Student: The target is histone-lysine N-methyltransferase, H3 lysine-79 specific, from Phytophthora infestans.

Target sequence: MLVRCYPDVFLDVGAGVGNVLAQVALTTKVRTCIGIEVRRDLVSLGRRCMQQLRKQYPRLSKVLLKQVDVRDVSMSRHSPICEATIVFANIFLFEEDAKLIVSRELSAMPEARVIVLTSLFCTRHRSSCSEPYCKSWKLDHQLEVQCSWKATPHPIYIYRKKL

Starting minibinder: DLLNMFQYGVQLGFIIAGEDASAEEQIEIVESSYEVYSLLAESAGDEEAKEAIEETKEEIIEIIEELAQ

Structure prediction before any mutation:
């Protein structure tokens, strides 16, 4: 019997030193964990930490942490970033122009099935919004409730691709 | 903030595992996440974070078990 299984590829936008990347790599069955971070000092520190931990936790070999500025690199077109199927973007503290760029690029990700944000795609919350990300993605309130059993400083918003 | 990152990672683990994940699978994700973050908090010497993460882990597991009834 043939069973087709396409393991997920995880992307963390604004990955910092890679804490979330390490956690996802160790607790899930994703094929790859990709992190992008603009601050070179954080990327350097994160890579060093991952290298030290690899001996005890071999699955951390699946973590790729890259110095990337979303203003300069198209996430939806740049390999291997564009292969992501599950995206986390902790964008609460991003400047508004960067939030807009991320929102538009994430909505255009060709393989993405779930996008998790710390800020809404559309801040106006209008059902008639014509932005591409409002047309292609729907907010999944059921997963938000299921995942929110303790207050965090910033809520998460889970988007699924419309069929 | 180590506690916030722990919680985000648990939520991401649930999302990746999917809606049909069993209570047992969800508890395994929480416990594995706790092991990672307990080591990070201990390494940083942050006893307050370690205690908060442990308490939060126990609360999450209790909720999962309650919902499975």
């Amino acid at each position: 019997m043939l069973v087709r299984c396409y393991p997920d590829v995880f992307l963390d936008v604004g990955a910092g030193v890679g804490n979330v990347l390490a956690q996802v790599a160790l607790t899930t069955k994703v094929r790859t964990c990709i992190g992008i971070e603009v601050r070179r000092d954080l990327v350097s520190l994160g890579r060093r930490c991952m290298q030290q931990l690899r001996k005890q936790y071999p699955r951390l070999s699946k973590v790729l942490l890259k110095q990337v500025d979303v203003r300069d690199v198209s996430m939806s077109r740049h390999s291997p970033i564009c292969e992501a199927t599950i995206v986390f973007a902790n964008i609460f503290l991003f400047e508004e122009d960067a939030k807009l760029i991320v929102s538009r690029e994430l909505s255009a990700m060709p393989e993405a099935r779930v996008i998790v944000l710390t800020s809404l795609f559309c801040t106006r919350h209008r059902s008639s919004c014509s932005e591409p990300y409002c047309k292609s993605w729907k907010l999944d309130h059921q997963l938000e409730v299921q995942c929110s059993w303790k207050a965090t400083p910033h809520p998460i918003y889970i988007y699924r691709k419309k069929l | 903030d180590l506690l916030n990152m722990f919680q985000y990672g648990v939520q991401l683990g649930f999302i990746i595992a999917g809606e049909d994940a069993s209570a047992e699978e969800q508890i395994e994700i929480v416990e594995s996440s706790y092991e990672v973050y307990s080591l990070l908090a201990e390494s940083a010497g942050d006893e307050e974070a370690k205690e908060a993460i442990e308490e939060t882990k126990e609360e999450i597991i209790e909720i999962i078990e309650e919902l499975a009834q």

Tutor: All structures and effects on binding here are computed, so treat them as plausible estimates rather than measurements.

Student: The first round makes Tyr8Arg and Ile29Val in the binder. What happens?

Tutor: Tyr8 rests against the target's Phe88, Thr118 and Ile156 and hydrogen-bonds to its His154 backbone, while Ile29 grazes its Thr27. The pair is computed to be unfavorable. No reliable binding arrangement emerges, possibly because charged arginine suits that largely nonpolar patch poorly, though Ile29Val may contribute.

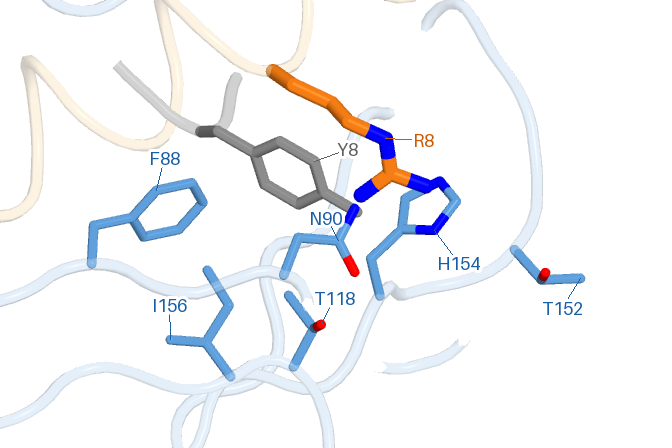
Binder Tyr8Arg is shown with the old side chain gray, the new one orange, and target residues including Phe88, Thr118 and Ile156 blue. Here and below, any dashes link polar atoms that lie close in one sampled model; the discussion ignores those that don't recur across predictions.

Student: What about Tyr8Lys with Gly9Asp?

Tutor: The same tyrosine goes, along with a glycine that lightly touches target Gln23. This is also computed to be unfavorable, and the binder's placement becomes uncertain. Burying two new charges could be costly.

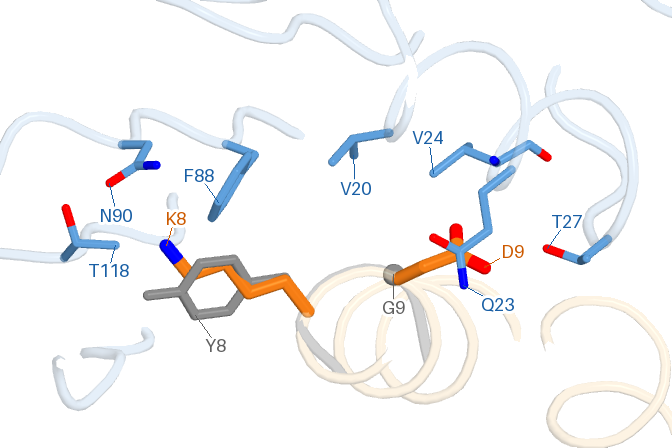
Tyr8Lys and Gly9Asp are overlaid on the earlier pose, near target Gln23, Val24 and Phe88.

Student: And Leu12Pro?

Tutor: Leu12, in the first helix, nestles among the target's Phe10, Val24, Phe88 and Val116. Proline is computed to be unfavorable, with no dependable pose. It probably both distorts the helix and underfills this hydrophobic pocket.

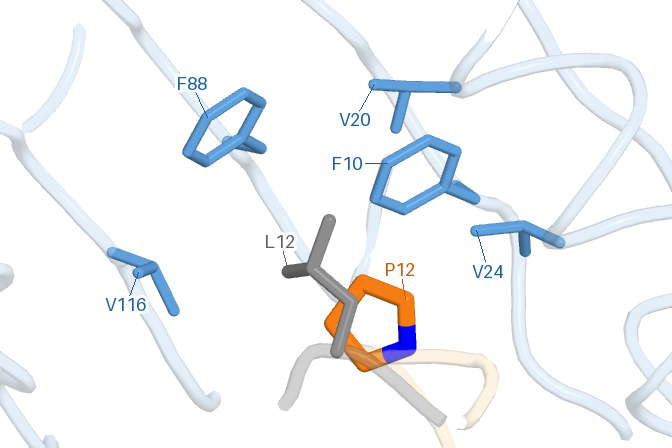
Leu12Pro is overlaid on the earlier pose among target Phe10, Val24, Phe88 and Val116.

Student: How do Tyr37Pro and Ile63Arg fare?

Tutor: Tyr37, in the second helix, contacts target Asn19 and hydrogen-bonds to Gln23. Ile63, in the third, leans on target Trp149. Replacing both is computed to be unfavorable, so the starting sequence remains the working design. The complex is unresolved, and either a broken helix or lost hydrophobic contact could be responsible.

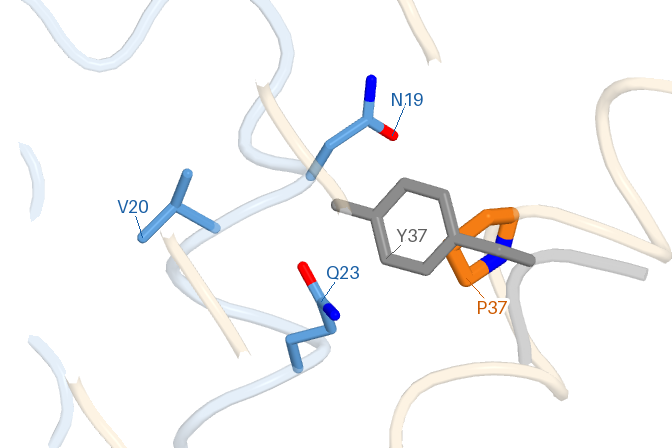
Tyr37Pro appears beside target Asn19, Val20 and Gln23.

Student: What do Met5Glu and Leu40Tyr do?

Tutor: Met5 touches target Val20, and Leu40 touches target Asn19. This round is computed to be strongly favorable, and both mutations enter the working design. Glu5 keeps the Val20 contact and hydrogen-bonds to Asn19, while Tyr40 lies against Asn19 and bonds to its backbone. Giving that polar residue partners from two helices probably helps, although neither mutation can be credited alone.

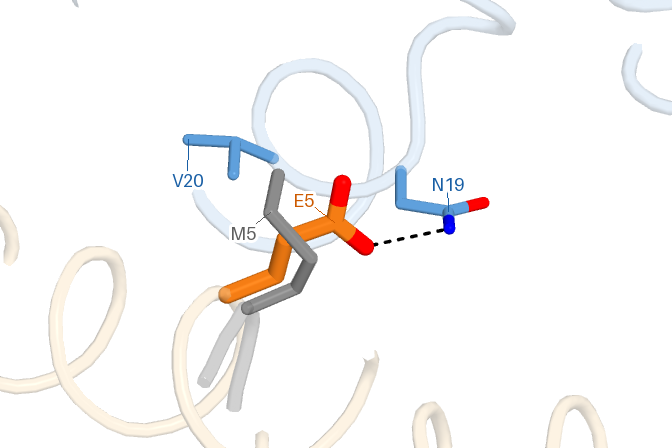
Met5Glu is shown with target Asn19 and Val20.

Student: What comes of Gln7Glu with Ile16Met?

Tutor: Gln7 lies against target Trp149, and Ile16 against target Thr28, Val30 and Ile86. The result is computed to be strongly unfavorable. Glu7 gains a hydrogen bond to Trp149 and a salt bridge to target Lys150, while Met16 meets target Phe10, Val24 and Thr28. But the binder shifts: among other changes, its Glu5, Phe6 and Tyr8 lose their respective links to target Val20, Gln23 and Phe88. The gains apparently cannot repay the disturbed fit.

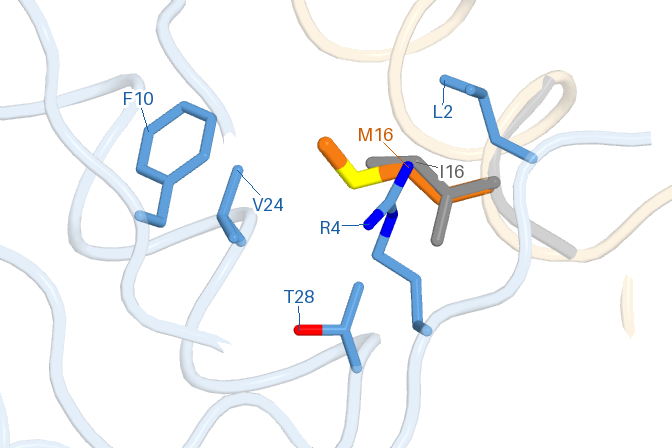
Ile16Met is shown near target Phe10, Val24 and Thr28, with the old binder overlaid on the new pose.

Student: And Gly9His with Glu59Gln?

Tutor: Gly9 skims target Val20 and Gln23, and Glu59 forms a salt bridge with target Lys150. Together the mutations are computed to be strongly unfavorable, and no convincing pose remains. Histidine may be too bulky there, and glutamine lacks the charge for the salt bridge.

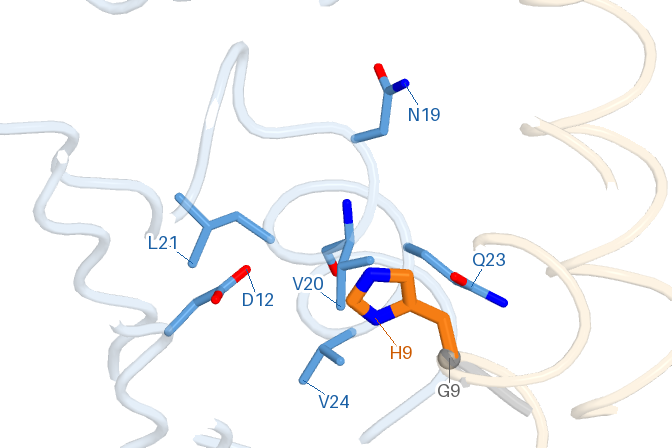
Gly9His is overlaid on the earlier pose near target Val20, Gln23 and Val24.

Student: What does Leu3Asn do?

Tutor: Leu3 has no lasting contact with the target. Its replacement is computed to be unfavorable. Asn3 makes none either, but binder Glu5 loses touch with target Val20. Asparagine's weaker helix preference might loosen this end of the binder.

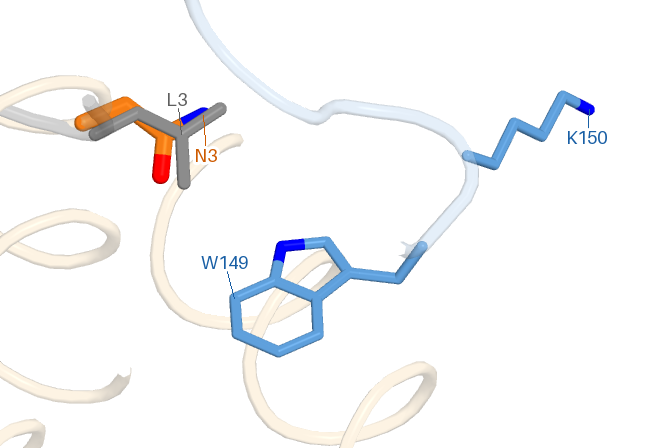
Leu3Asn appears with target Trp149 and Lys150.

Student: How about Ala17Asp and Tyr40Arg?

Tutor: Ala17 has no steady target partner, while Tyr40 has its contact and hydrogen bond with target Asn19. This combination is computed to be strongly unfavorable. Asp17 reaches target Thr28 and Lys29, bonding to the latter's backbone, and binder Glu19 gains a salt bridge to target Arg160. Arg40, however, only brushes Asn19, a loss that may outweigh those additions.

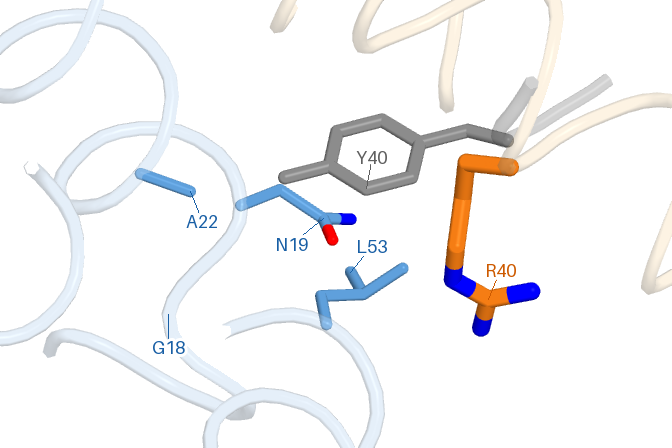
Tyr40Arg is shown near target Asn19, Ala22 and Leu53.

Student: What follows from Glu5Ile with Ile60Thr?

Tutor: Glu5 engages target Asn19 and Val20, and Ile60 sits against target Trp149. Changing both is computed to be strongly unfavorable. Ile5 makes only glancing contacts, and binder Tyr40 also loses its hydrogen bond to Asn19. The binder's Thr60 and Val10 lose contact with Trp149, though its Leu3 gains target Cys147. Two patches seem to weaken at once.

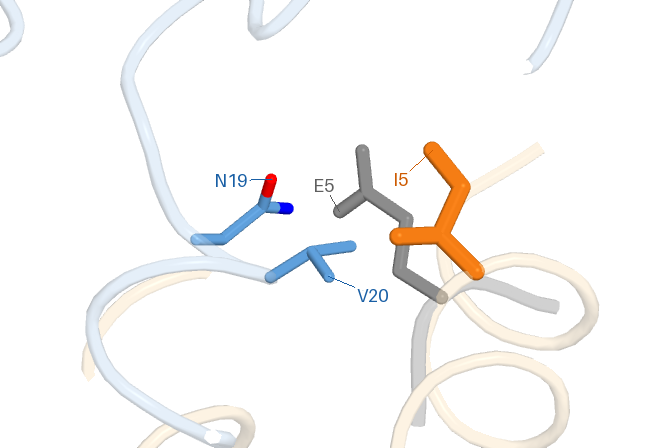
Glu5Ile appears beside target Asn19 and Val20.

Student: And Glu55Leu with Glu59Leu?

Tutor: Glu55 makes no regular target contact, whereas Glu59 pairs with target Lys150. The round is computed to be unfavorable. Neither leucine engages the target, binder Val10 and Ile60 lose target Trp149, and binder Tyr40 loses its hydrogen bond. The salt bridge may help position the third helix, but this pair doesn't isolate its effect.

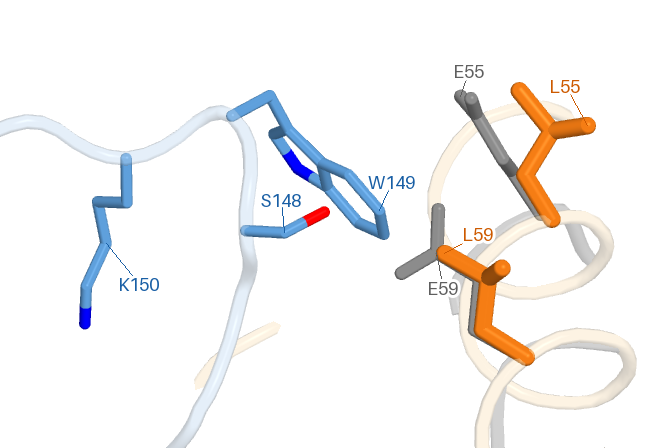
Glu55Leu and Glu59Leu are shown with target Ser148, Trp149 and Lys150.

Student: What about Leu39Ile and Glu65Arg?

Tutor: Leu39 rests on target Tyr57, and Glu65 has no steady target partner. The pair is computed to be favorable and joins the working design. Ile39 still meets Tyr57, Arg65 makes no lasting contact, and binder Val10 loses target Trp149. These contacts don't explain the gain.

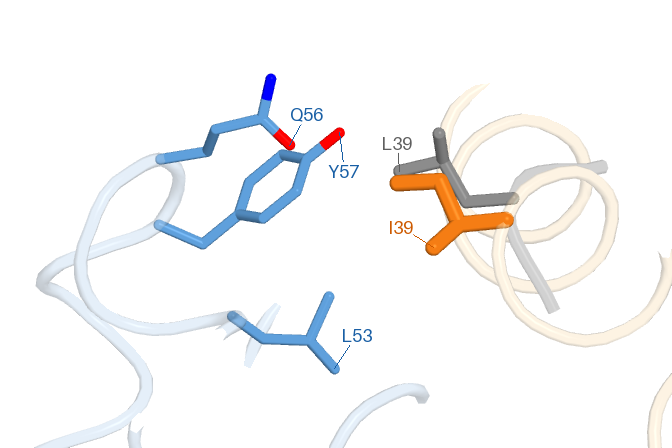
Leu39Ile appears near target Leu53, Gln56 and Tyr57.

Student: How does Phe6Trp fare?

Tutor: Phe6 hydrogen-bonds through its backbone to target Gln23. Tryptophan is computed to be unfavorable. That bond survives, and the second helix gains contacts with target Ala22 and Leu26. However, binder Glu5 loses target Val20, and binder Tyr37 loses its Asn19 contact and Gln23 hydrogen bond. The new ring may alter how the helices sit.

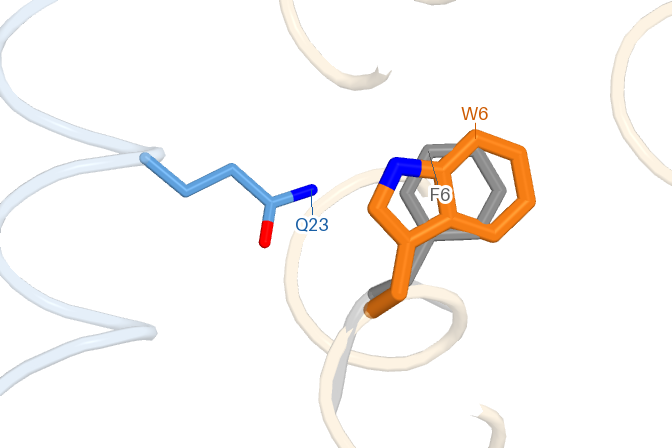
Phe6Trp is shown beside target Gln23.

Student: And Tyr40Thr?

Tutor: In the current working design, Tyr40 lies against target Asn19. The mutation is computed to be unfavorable. Threonine scarcely reaches Asn19, much like arginine earlier, which suggests that tyrosine's broad ring fits this surface better.

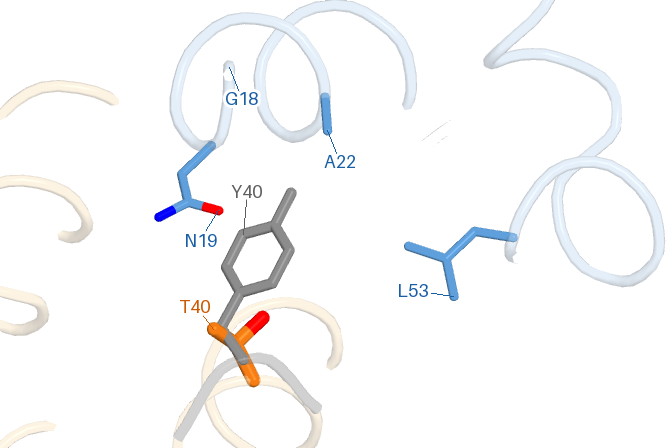
Tyr40Thr appears with target Asn19, Ala22 and Leu53.

Student: What happens with Leu67Asn?

Tutor: Leu67, near the binder's end, has no persistent target contact. The change is computed to be about neutral and isn't carried forward. Asn67 makes no steady contact either, which may explain the tolerance.

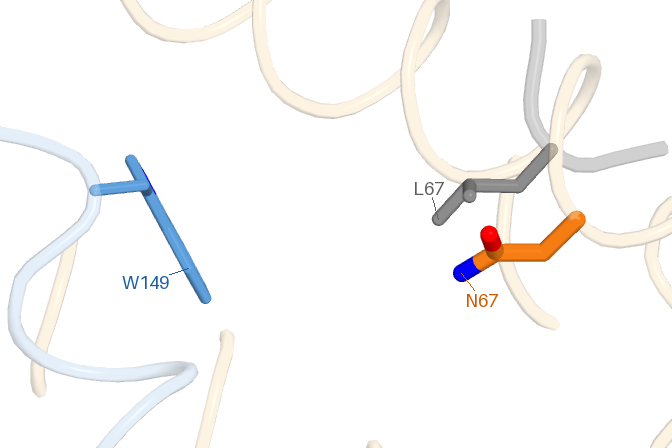
Leu67Asn is shown with target Trp149.

Student: What does Phe6Ile do?

Tutor: It replaces the phenylalanine whose backbone bonds to target Gln23, and is computed to be strongly unfavorable. The bond persists and binder Val36 gains target Leu26, but binder Glu5 again loses target Val20. Since larger and smaller replacements both fare worse, phenylalanine's particular shape may support the interface indirectly.

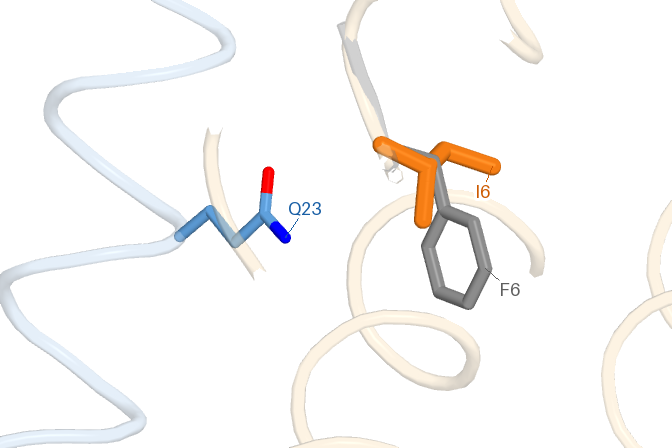
Phe6Ile appears beside target Gln23.

Student: And Gly13Ala?

Tutor: Gly13, in the first helix, just reaches target Thr28. Alanine is computed to be favorable and enters the working design. It lightly touches target Thr27 and Thr28, and binder Glu35 gains a hydrogen bond to target Tyr57. The added methyl group plausibly steadies the helix while remaining small enough to fit.

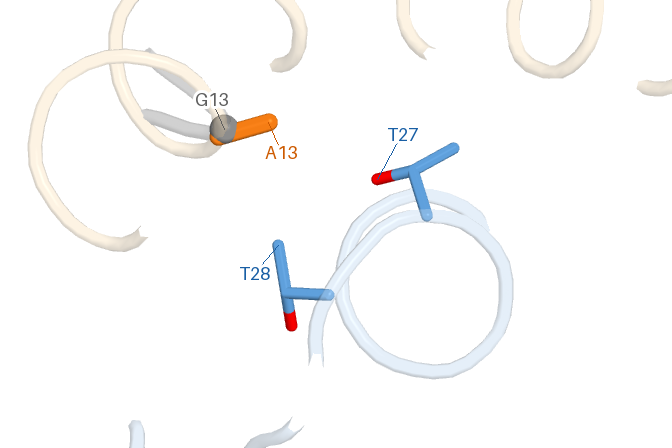
Gly13Ala is shown near target Thr27 and Thr28.

Student: Which design comes out best overall?

Tutor: The one carrying Met5Glu, Gly13Ala, Leu39Ile, Leu40Tyr and Glu65Arg. Relative to the start it is computed to be strongly favorable, with a confidently predicted interface.

Final sequence: DLLNEFQYGVQLAFIIAGEDASAEEQIEIVESSYEVYSIYAESAGDEEAKEAIEETKEEIIEIIRELAQ

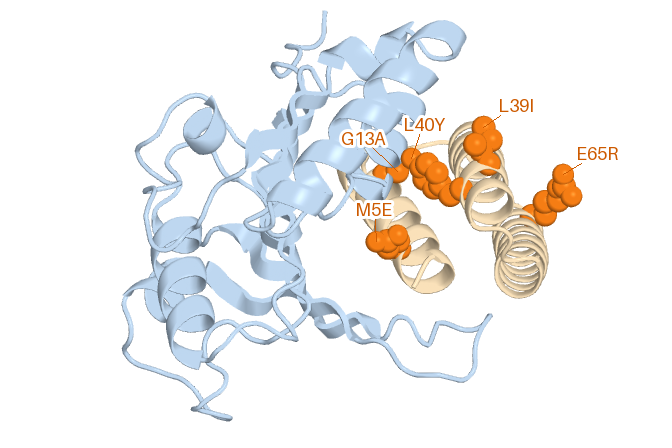
The final complex shows the target pale blue, the binder pale orange, and side chains that differ from the start as orange spheres.

Student: So what does this target want from a binder?

Tutor: The predictions favor a hydrophobic face on the first helix. There, binder Tyr8 covers target Phe88 and Ile156, binder Leu12 meets target Phe10 and Val116, and binder Ile15 and Ile16 extend the patch. They also favor polar partners for the target's Asn19 and Gln23: the binder's Glu5 and Tyr40 at the former, and its Ser33, Tyr37 and Phe6 backbone at the latter. Binder Glu35 and Ile39 meet target Tyr57, while the third helix brings Thr56, Glu59, Ile60 and Ile63 against target Trp149.

In the binder, the predictions favor keeping Leu3 and Phe6, alanine at 13 and probably glycine at 9. They disfavor proline within the interface helices and replacing Tyr40. Paired mutations also argue, less firmly, against positive charge at 8 and against giving up Glu5 or Glu59. Extra hydrogen bonds or salt bridges are not expected to improve binding if they come at the cost of the existing fit.